User: How can an antibody grip a site where hydrophobic side chains lie among acidic groups and glycines that offer little but backbone? The target is an SMI1/KNR4 family protein from Actinomycetes.

Target: MSRIAELWAAGDVPEWDGLYRADGSAREVEIDSAALSWFDLGAPLDLEELLRGDPEGMTTYGIHPDCFAELPDGSGFVCGGDGAHGSEGFFARLDTDRNLVWVVSMGDSNPFEKVEVHGTAARFFNSLGNSIEIDLTDHDFQL

Starting antibody Fv: VH: QVQLVQSGAEVKKPGASVKVSCKAFGYTFTGYYIHWVRQAPGQGLEWVGWIDPEDGDTNYAQKFQGRVTMTRDTSISTAYMELSRLRSDDTAVYYCARTGDFKGVLLIWGQGTMVTVSS VL: DIQMTQSPSSVSASVGDRVTIACRASESIFVQLNWYQQRPGKAPQLLIYAAKKLESGVPSRFSGSGSGTDFTLTINSLQPEDFATYYCQQGFIPPFTFGGGTKLEIK

Here is the predicted structure of the unmutated complex.
């Protein structure tokens, strides 16, 4: 089990802005805070190295009830919600057994409170009504 | 100090309504949801519903849908729960509770308001 | 609605004992399971959130475990103040239902 899958099963996500996949790969995520007018994937991250440097570099996640949806093709679910601090947010993809496929954790996105799924795209809305839309079939989330 | 202070005990006849207040202190009232939970004498906890004080949006357990109304007055940092068409099995202590950062976690509890419904 | 089944409904134990309380959800709630303690005549108090996270000020003799549908509260080395009623509650989706409670009584 990858380190991110262990964290997720324990109710945690990393504090560092990133896309963390269940296979153990991770990439930096860059956003313009809660405005969410842009969302970019950056350089590779090493989650094990980050946790070695700060073993408490994680935050408790909570899925928002309106930010949980089954995917229309039956491949699983998407969700999003809060971190432990009011500026934190996340969104994630789950398989049919509700196990983690990937999670995006962000320190300053604000919580995600709603998701809309249209075809292969998902749009996640934060507490201000701003949103990120991703293509669920694109490894780099590009639309 | 963060605290929730509820209105005093009520005695009502069947068919009447009751409105319980929950005044918030020590925090930004609109920043956290308020849940309502009741407990009949000698019984367990039962979720009634919640309100988002920011916009007044609510969610009620199906058992109470049509009989409960949750409101708030942001100018005095107070949430309200009104239960109508009371019957004897509505006799309970009614609690308000504020969330922490997670909307499903009931962190700060009021002292409870006893509502007795008897003929 | 997600039903929460709690067992046992009561347990008698002595100071120093270890007690385990079970809670089962009718469908997965991930880790969004909370535990509350209620002393007689008092409002409930949050003990544990997110299945295993201790709320600030809660003694380390309390621990929680589980994910998905099956959860456990464990109290190691019971103290006199631990004789109370314990409730689990799912925090995933409304209605945010509670288990039926477990009354912990002194033997």
């Amino acid at each position: 089990m990858s380190r991110i899958a262990e964290l997720w099963a324990a109710g945690d996500v990393p504090e560092w802005d990133g896309l963390y996949r269940a296979d153990g790969s991770a990439r930096e995520v860059e956003i313009d805070s809660a405005a969410l007018s842009w969302f970019d994937l950056g350089a590779p991250l090493d989650l094990e190295e980050l946790l070695r440097g700060d073993p408490e570099g994680m935050t408790t996640y909570g899925i928002h009830p309106d930010c949980f949806a089954e995917l229309p093709d039956g491949s699983g679910f998407v969700c999003g919600g809060d971190g432990a601090h009011g500026s934190e947010g996340f969104f994630a993809r789950l398989d049919t057994d509700r196990n983690l496929v990937w999670v995006v954790s962000m320190g300053d996105s604000n919580p995600f409170e709603k998701v809309e799924v249209h075809g292969t795209a998902a749009r996640f809305f934060n507490s201000l009504g701003n949103s990120i839309e991703i293509d669920l079939t694109d490894h780099d989330f590009q639309l | 100090q963060v605290q929730l202070v509820q209105s005093g005990a009520e005695v009502k006849k069947p068919g009447a309504s009751v409105k319980v207040s929950c005044k918030a202190f020590g925090y930004t009232f609109t920043g956290y949801y308020i849940h309502w939970v009741r407990q009949a004498p000698g019984q367990g906890l039962e979720w009634v519903g919640w309100i988002d004080p920011e916009d007044g949006d609510t969610n009620y357990a199906q058992k109470f849908q049509g009989r409960v109304t949750m409101t708030r007055d942001t100018s005095i940092s107070t949430a309200y729960m009104e239960l109508s068409r009371l019957r004897s099995d509505d006799t309970a202590v009614y609690y308000c509770a504020r969330t922490g950062d997670f909307k499903g976690v009931l962190l700060i509890w009021g002292q409870g308001t006893m509502v007795t419904v008897s003929s | 609605d997600i039903q929460m089944t709690q067992s046992p409904s009561s347990v008698s134990a002595s100071v120093g004992d270890r007690v385990t309380i079970a809670c089962r959800a009718s469908e997965s709630i991930f880790v969004q399971l909370n535990w509350y303690q209620q002393r007689p005549g008092k409002a409930p108090q949050l003990l544990i959130y997110a299945a295993k996270k201790l709320e600030s000020g809660v003694p380390s003799r309390f621990s929680g475990s589980g994910s998905g549908t099956d959860f456990t509260l464990t109290i190691n080395s019971l103290q006199p103040e631990d004789f109370a009623t314990y409730y689990c509650q799912q925090g995933f989706i409304p209605p945010f239902t509670f288990g039926g409670g477990t009354k912990l009584e002194i033997k």

Model: It has to cover the nonpolar surface while leaving polar groups access to partners or water. All structures here are computed, so every effect on binding is a prediction rather than a measurement. Numbering is sequential along each chain, not by an antibody scheme. Each trial mutates the best design so far, the incumbent, and is compared with it.

User: What does light P94T do?

Model: It is predicted to be strongly beneficial and becomes the incumbent. In CDR-L3, threonine rests against target Pro65 as proline does. Elsewhere, heavy Lys103 gains a salt bridge to target Asp82, and light Lys53 a hydrogen bond to target Thr60. Releasing proline's backbone constraint may let the antibody settle differently.

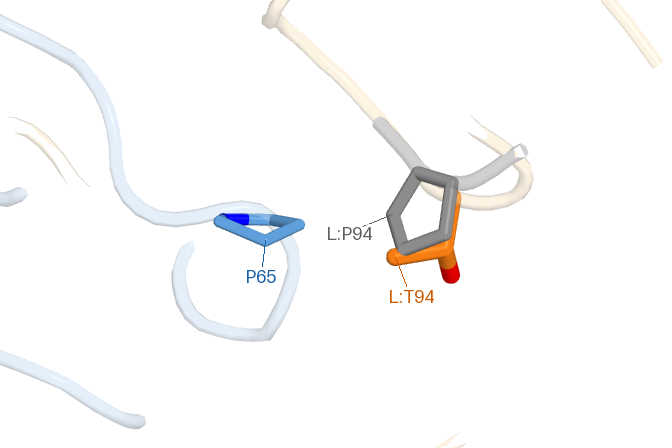
Light P94T beside target Pro65, with the old side chain gray, the new one orange and target residues blue. Each close-up shows one of several predicted models, with close polar atoms joined by dashes; only those that persist from model to model count as bonds in the text.

User: And heavy F102W?

Model: This mutation is predicted to be deleterious, so phenylalanine stays. In CDR-H3, Phe102 lies across target Thr60, Tyr61, Gly62, Asp82, Gly83 and Ala84. Tryptophan loses Ala84 and trades packing against Gly83 for a hydrogen bond to its backbone. The larger ring may fit this patch less comfortably.

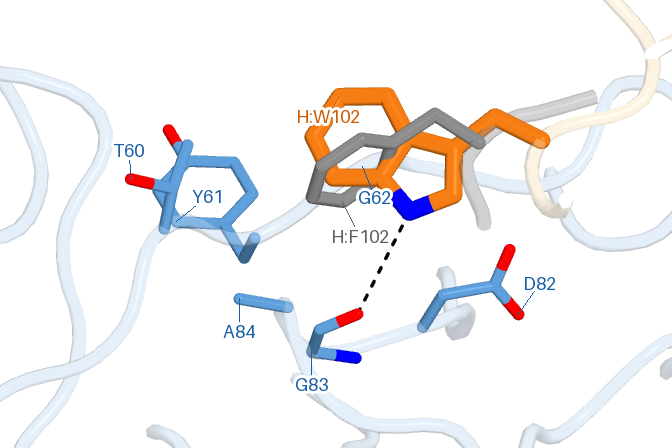
Heavy F102W with target Thr60 to Gly62 and Asp82 to Ala84.

User: How does light F30L fare?

Model: The variant is more likely to bind, by the model, and takes over as incumbent. In CDR-L1, leucine keeps phenylalanine's contacts with target Ile63, Leu94 and Arg98 but gives up Phe68. Light Ser28 gains packing against target Arg98, and light Val31 against target Ala9 and Tyr61. A smaller hydrophobe may seat this loop better, despite losses elsewhere that include the salt bridge from heavy Lys103 to target Glu113.

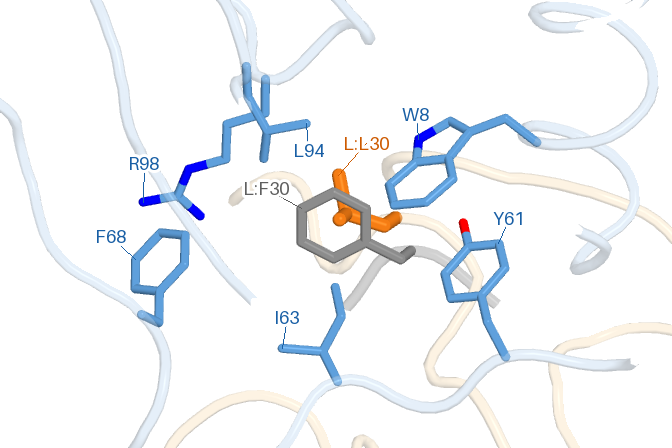
Light F30L among target Ile63, Phe68, Leu94 and Arg98.

User: What about heavy F102M together with light F96P?

Model: The pair is predicted to be severely damaging and is dropped. Methionine reaches target Thr60 and Gly62 but loses Tyr61, Asp82 and Gly83. In CDR-L3, proline loses the contact Phe96 makes with target Pro65. Either loss could matter, and this trial cannot separate them.

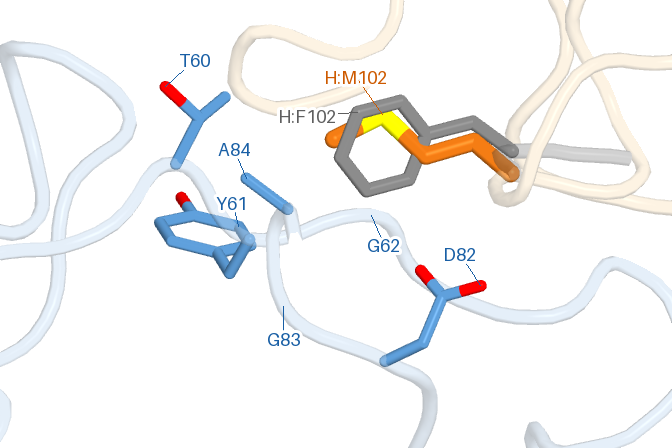
Heavy F102M with target Thr60 to Gly62 and Asp82 to Ala84.

User: What happens with light V31I?

Model: By the model, it is far less likely to bind, and valine remains. In CDR-L1, Val31 touches target Ala9, Gly11 and Tyr61; isoleucine loses Ala9. The extra carbon may be awkward here, though that modest contact change does not readily explain so large a penalty.

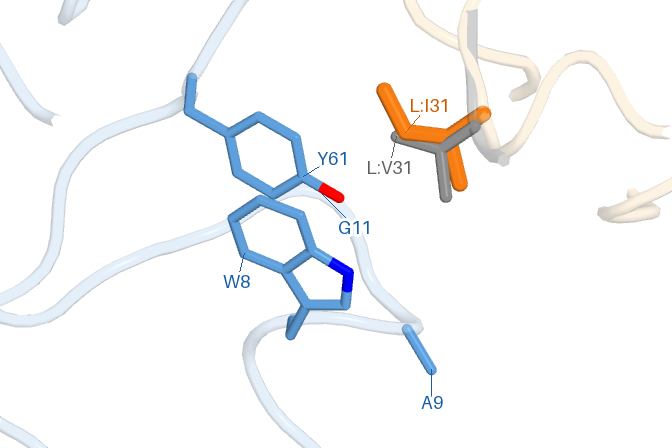
Light V31I near target Trp8, Ala9, Gly11 and Tyr61.

User: And heavy F102S?

Model: Serine is predicted to be strongly deleterious, so the incumbent stands. It only grazes target Ile63 and Asp82, where phenylalanine covers a broad patch. Heavy Lys103 picks up target Pro65 and a salt bridge to Glu113, apparently too little to replace the ring's packing.

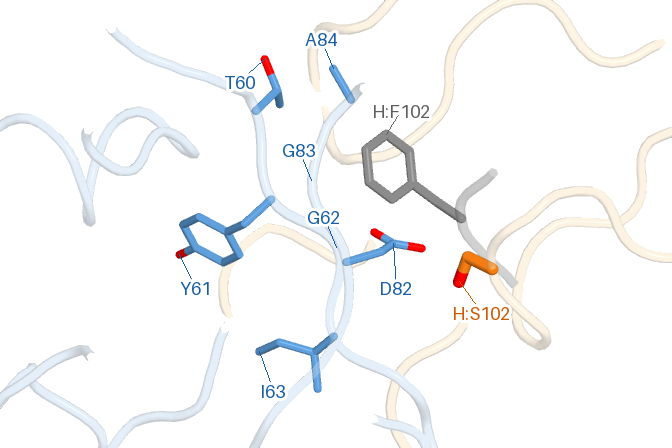
Heavy F102S with target Thr60 to Ile63 and Asp82 to Ala84.

User: What does light Y49Q change?

Model: It is predicted to be damaging and is not kept. This framework tyrosine just brushes target Thr60, and glutamine makes no lasting target contact. The contacts explain little; tyrosine might help support the neighboring loops.

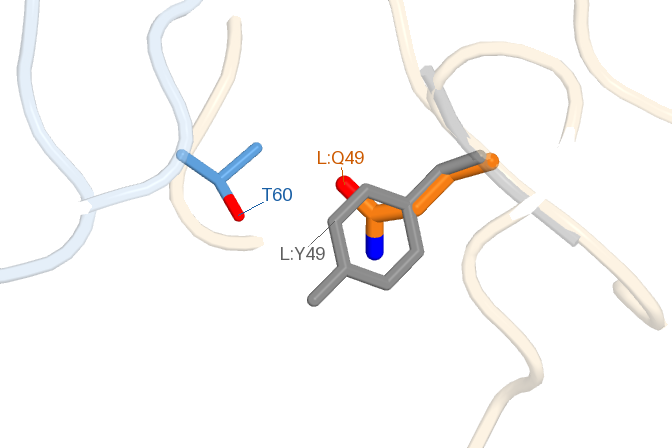
Light Y49Q beside target Thr60.

User: How about heavy F102V?

Model: The model makes this variant much less likely to bind, and it is set aside. Of phenylalanine's target partners, valine retains only Gly62. Despite some gains elsewhere, light Leu30 also loses target Ile63, and light Val31 loses target Gly11 and Tyr61. A short, branched side chain probably cannot span the patch.

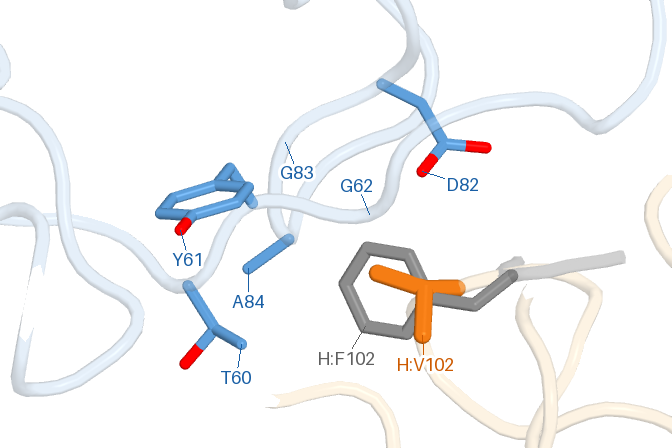
Heavy F102V with target Thr60 to Gly62 and Asp82 to Ala84.

User: What comes of light F92Y?

Model: It is predicted to be severely damaging, so phenylalanine is retained. In CDR-L3, Phe92 sits against target Ile63 and Phe68. The tyrosine variant cannot be placed reliably on the target, leaving its contacts unknown. An added hydroxyl could be costly in these nonpolar surroundings.

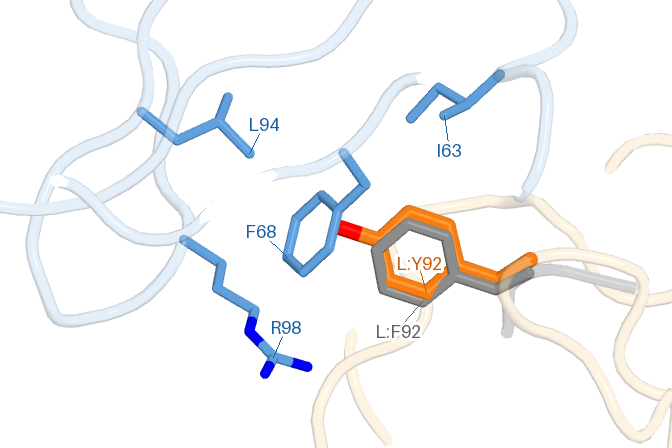
Light F92Y laid onto the incumbent's pose, with target Ile63, Phe68, Leu94 and Arg98.

User: And heavy F102L?

Model: Leucine is predicted to be roughly neutral, which leaves the incumbent in place. It holds target Thr60 and Asp82 while losing Tyr61, Gly62 and Gly83, and light Leu30 and Val31 shed contacts too. An aromatic ring thus seems dispensable. Packing against both Thr60 and Asp82, which methionine, serine and valine fail to do, may matter more.

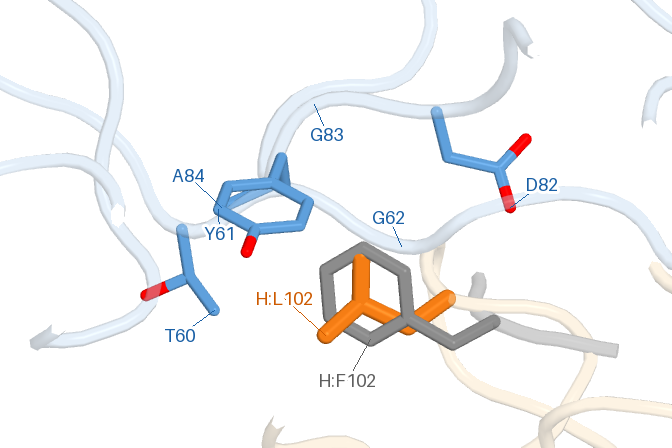
Heavy F102L with target Thr60 to Gly62 and Asp82 to Ala84.

User: What if light Y49Q comes with light I93W?

Model: Together they are predicted to be strongly deleterious, and neither is kept. Glutamine again loses the faint touch on target Thr60, while in CDR-L3 tryptophan meets target Phe68 as isoleucine does. Since Y49Q alone costs less, tryptophan's bulk may add a penalty in this combination, though the contacts do not show why.

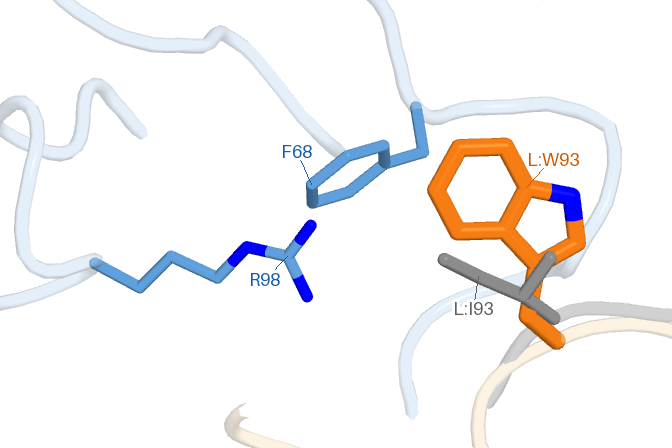
Light I93W near target Phe68 and Arg98.

User: How does light F92N do?

Model: It is far less likely to bind, by the model, and is discarded. No trustworthy bound arrangement emerges to compare with phenylalanine's packing against target Ile63 and Phe68. Asparagine and tyrosine differ greatly in size but both add polarity, suggesting that this spot prefers a fully nonpolar side chain.

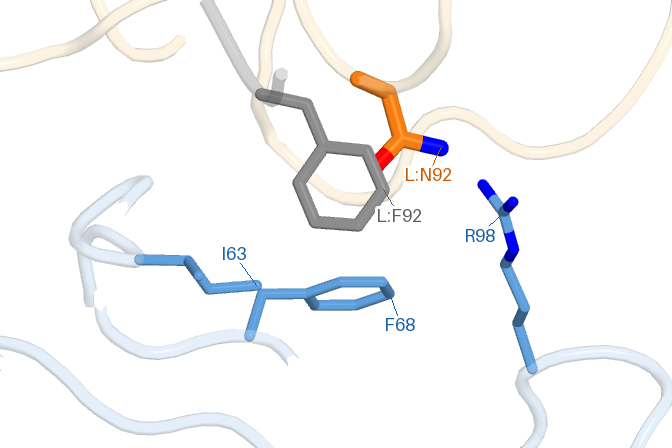
Light F92N near target Ile63, Phe68 and Arg98.

User: What about heavy F102Y?

Model: Tyrosine is predicted to be tolerated, about level with the incumbent, which stays. It preserves phenylalanine's packing and adds a hydrogen bond to the backbone of target Thr60. Meanwhile, light Gln32 loses its hydrogen bond to the backbone of target Ile63, and light Val31 loses target Ala9. The gain and losses may cancel.

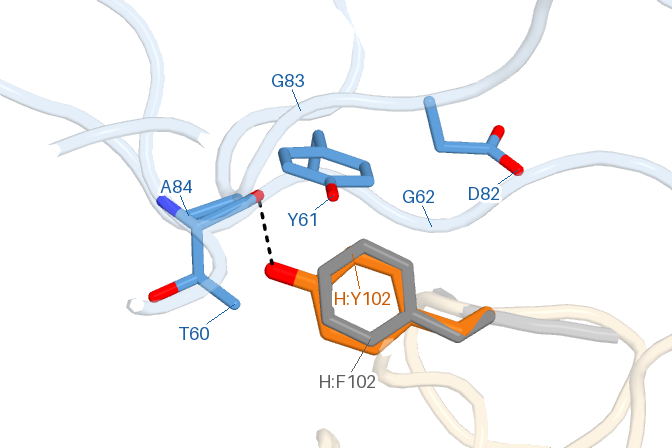
Heavy F102Y with target Thr60 to Gly62 and Asp82 to Ala84.

User: And heavy D101R with light F96L?

Model: This pair is predicted to be advantageous and gives the new incumbent. In CDR-H3, Asp101 only skims target Asp82 and Ala84, whereas arginine lies along Ala84, His85 and Gly86. Light Leu96 keeps phenylalanine's contact with target Pro65. Heavy Trp50 gains packing against target His64, and heavy Asn59 a hydrogen bond to target Asp66. However, heavy Asp52 approaches the like charge of target Glu113, and light Val31 loses its packing. Longer reach and removal of a negative charge near target Asp82 could help, but neither mutation can be credited alone.

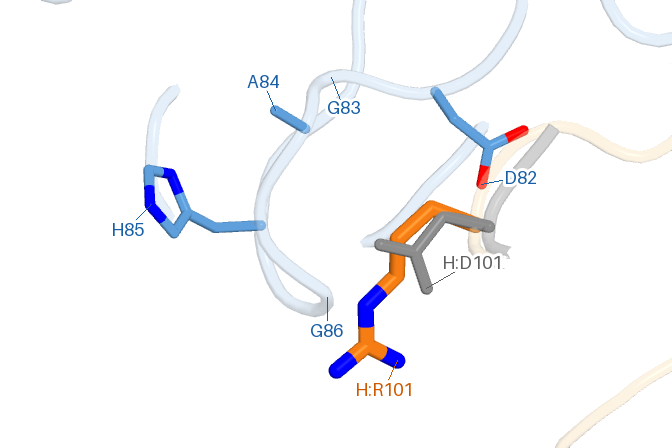
Heavy D101R alongside target Asp82 to Gly86.

User: Which design comes out best overall?

Model: The one carrying light P94T, F30L and F96L with heavy D101R. By the model, it is far more likely to bind than the start, and its interface is predicted with confidence.

Its sequence: VH: QVQLVQSGAEVKKPGASVKVSCKAFGYTFTGYYIHWVRQAPGQGLEWVGWIDPEDGDTNYAQKFQGRVTMTRDTSISTAYMELSRLRSDDTAVYYCARTGRFKGVLLIWGQGTMVTVSS VL: DIQMTQSPSSVSASVGDRVTIACRASESILVQLNWYQQRPGKAPQLLIYAAKKLESGVPSRFSGSGSGTDFTLTINSLQPEDFATYYCQQGFITPLTFGGGTKLEIK

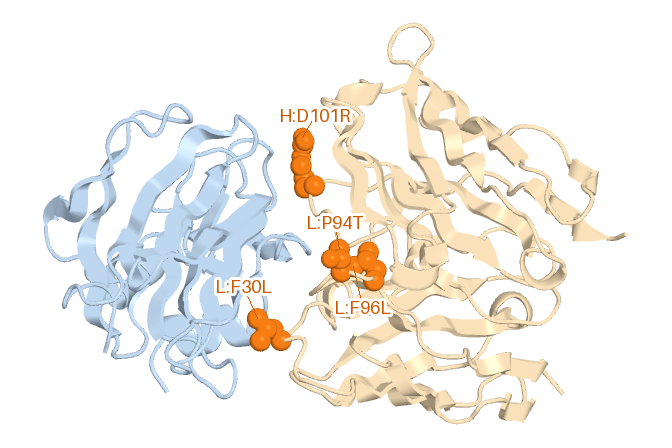
The whole final complex, with the target pale blue, the binder pale orange and side chains that differ from the start as orange spheres.

User: What does this target want from a binder?

Model: The predictions favor nonpolar cover for target Ile63, Phe68 and Leu94, supplied by light Leu30, Phe92 and Ile93. At heavy position 102 they favor a side chain spanning target Thr60 and Asp82, with phenylalanine, tyrosine and leucine about equal. Around target Pro65 they favor light Thr94, which in the final model hydrogen-bonds to that residue's backbone and to target Asp66. Light Leu96 and heavy Arg101 are favored as a pair. Complementary charges complete the modeled interface: heavy Lys103 with target Asp82, light Lys53 with target Asp12, and light Glu27 with target Arg98.

The predictions disfavor short side chains or tryptophan at heavy 102, added polarity at light 92, isoleucine at light 31 and glutamine at light 49. Heavy Met102, light Pro96 and light Trp93 are suspect too, though each appears only in combination.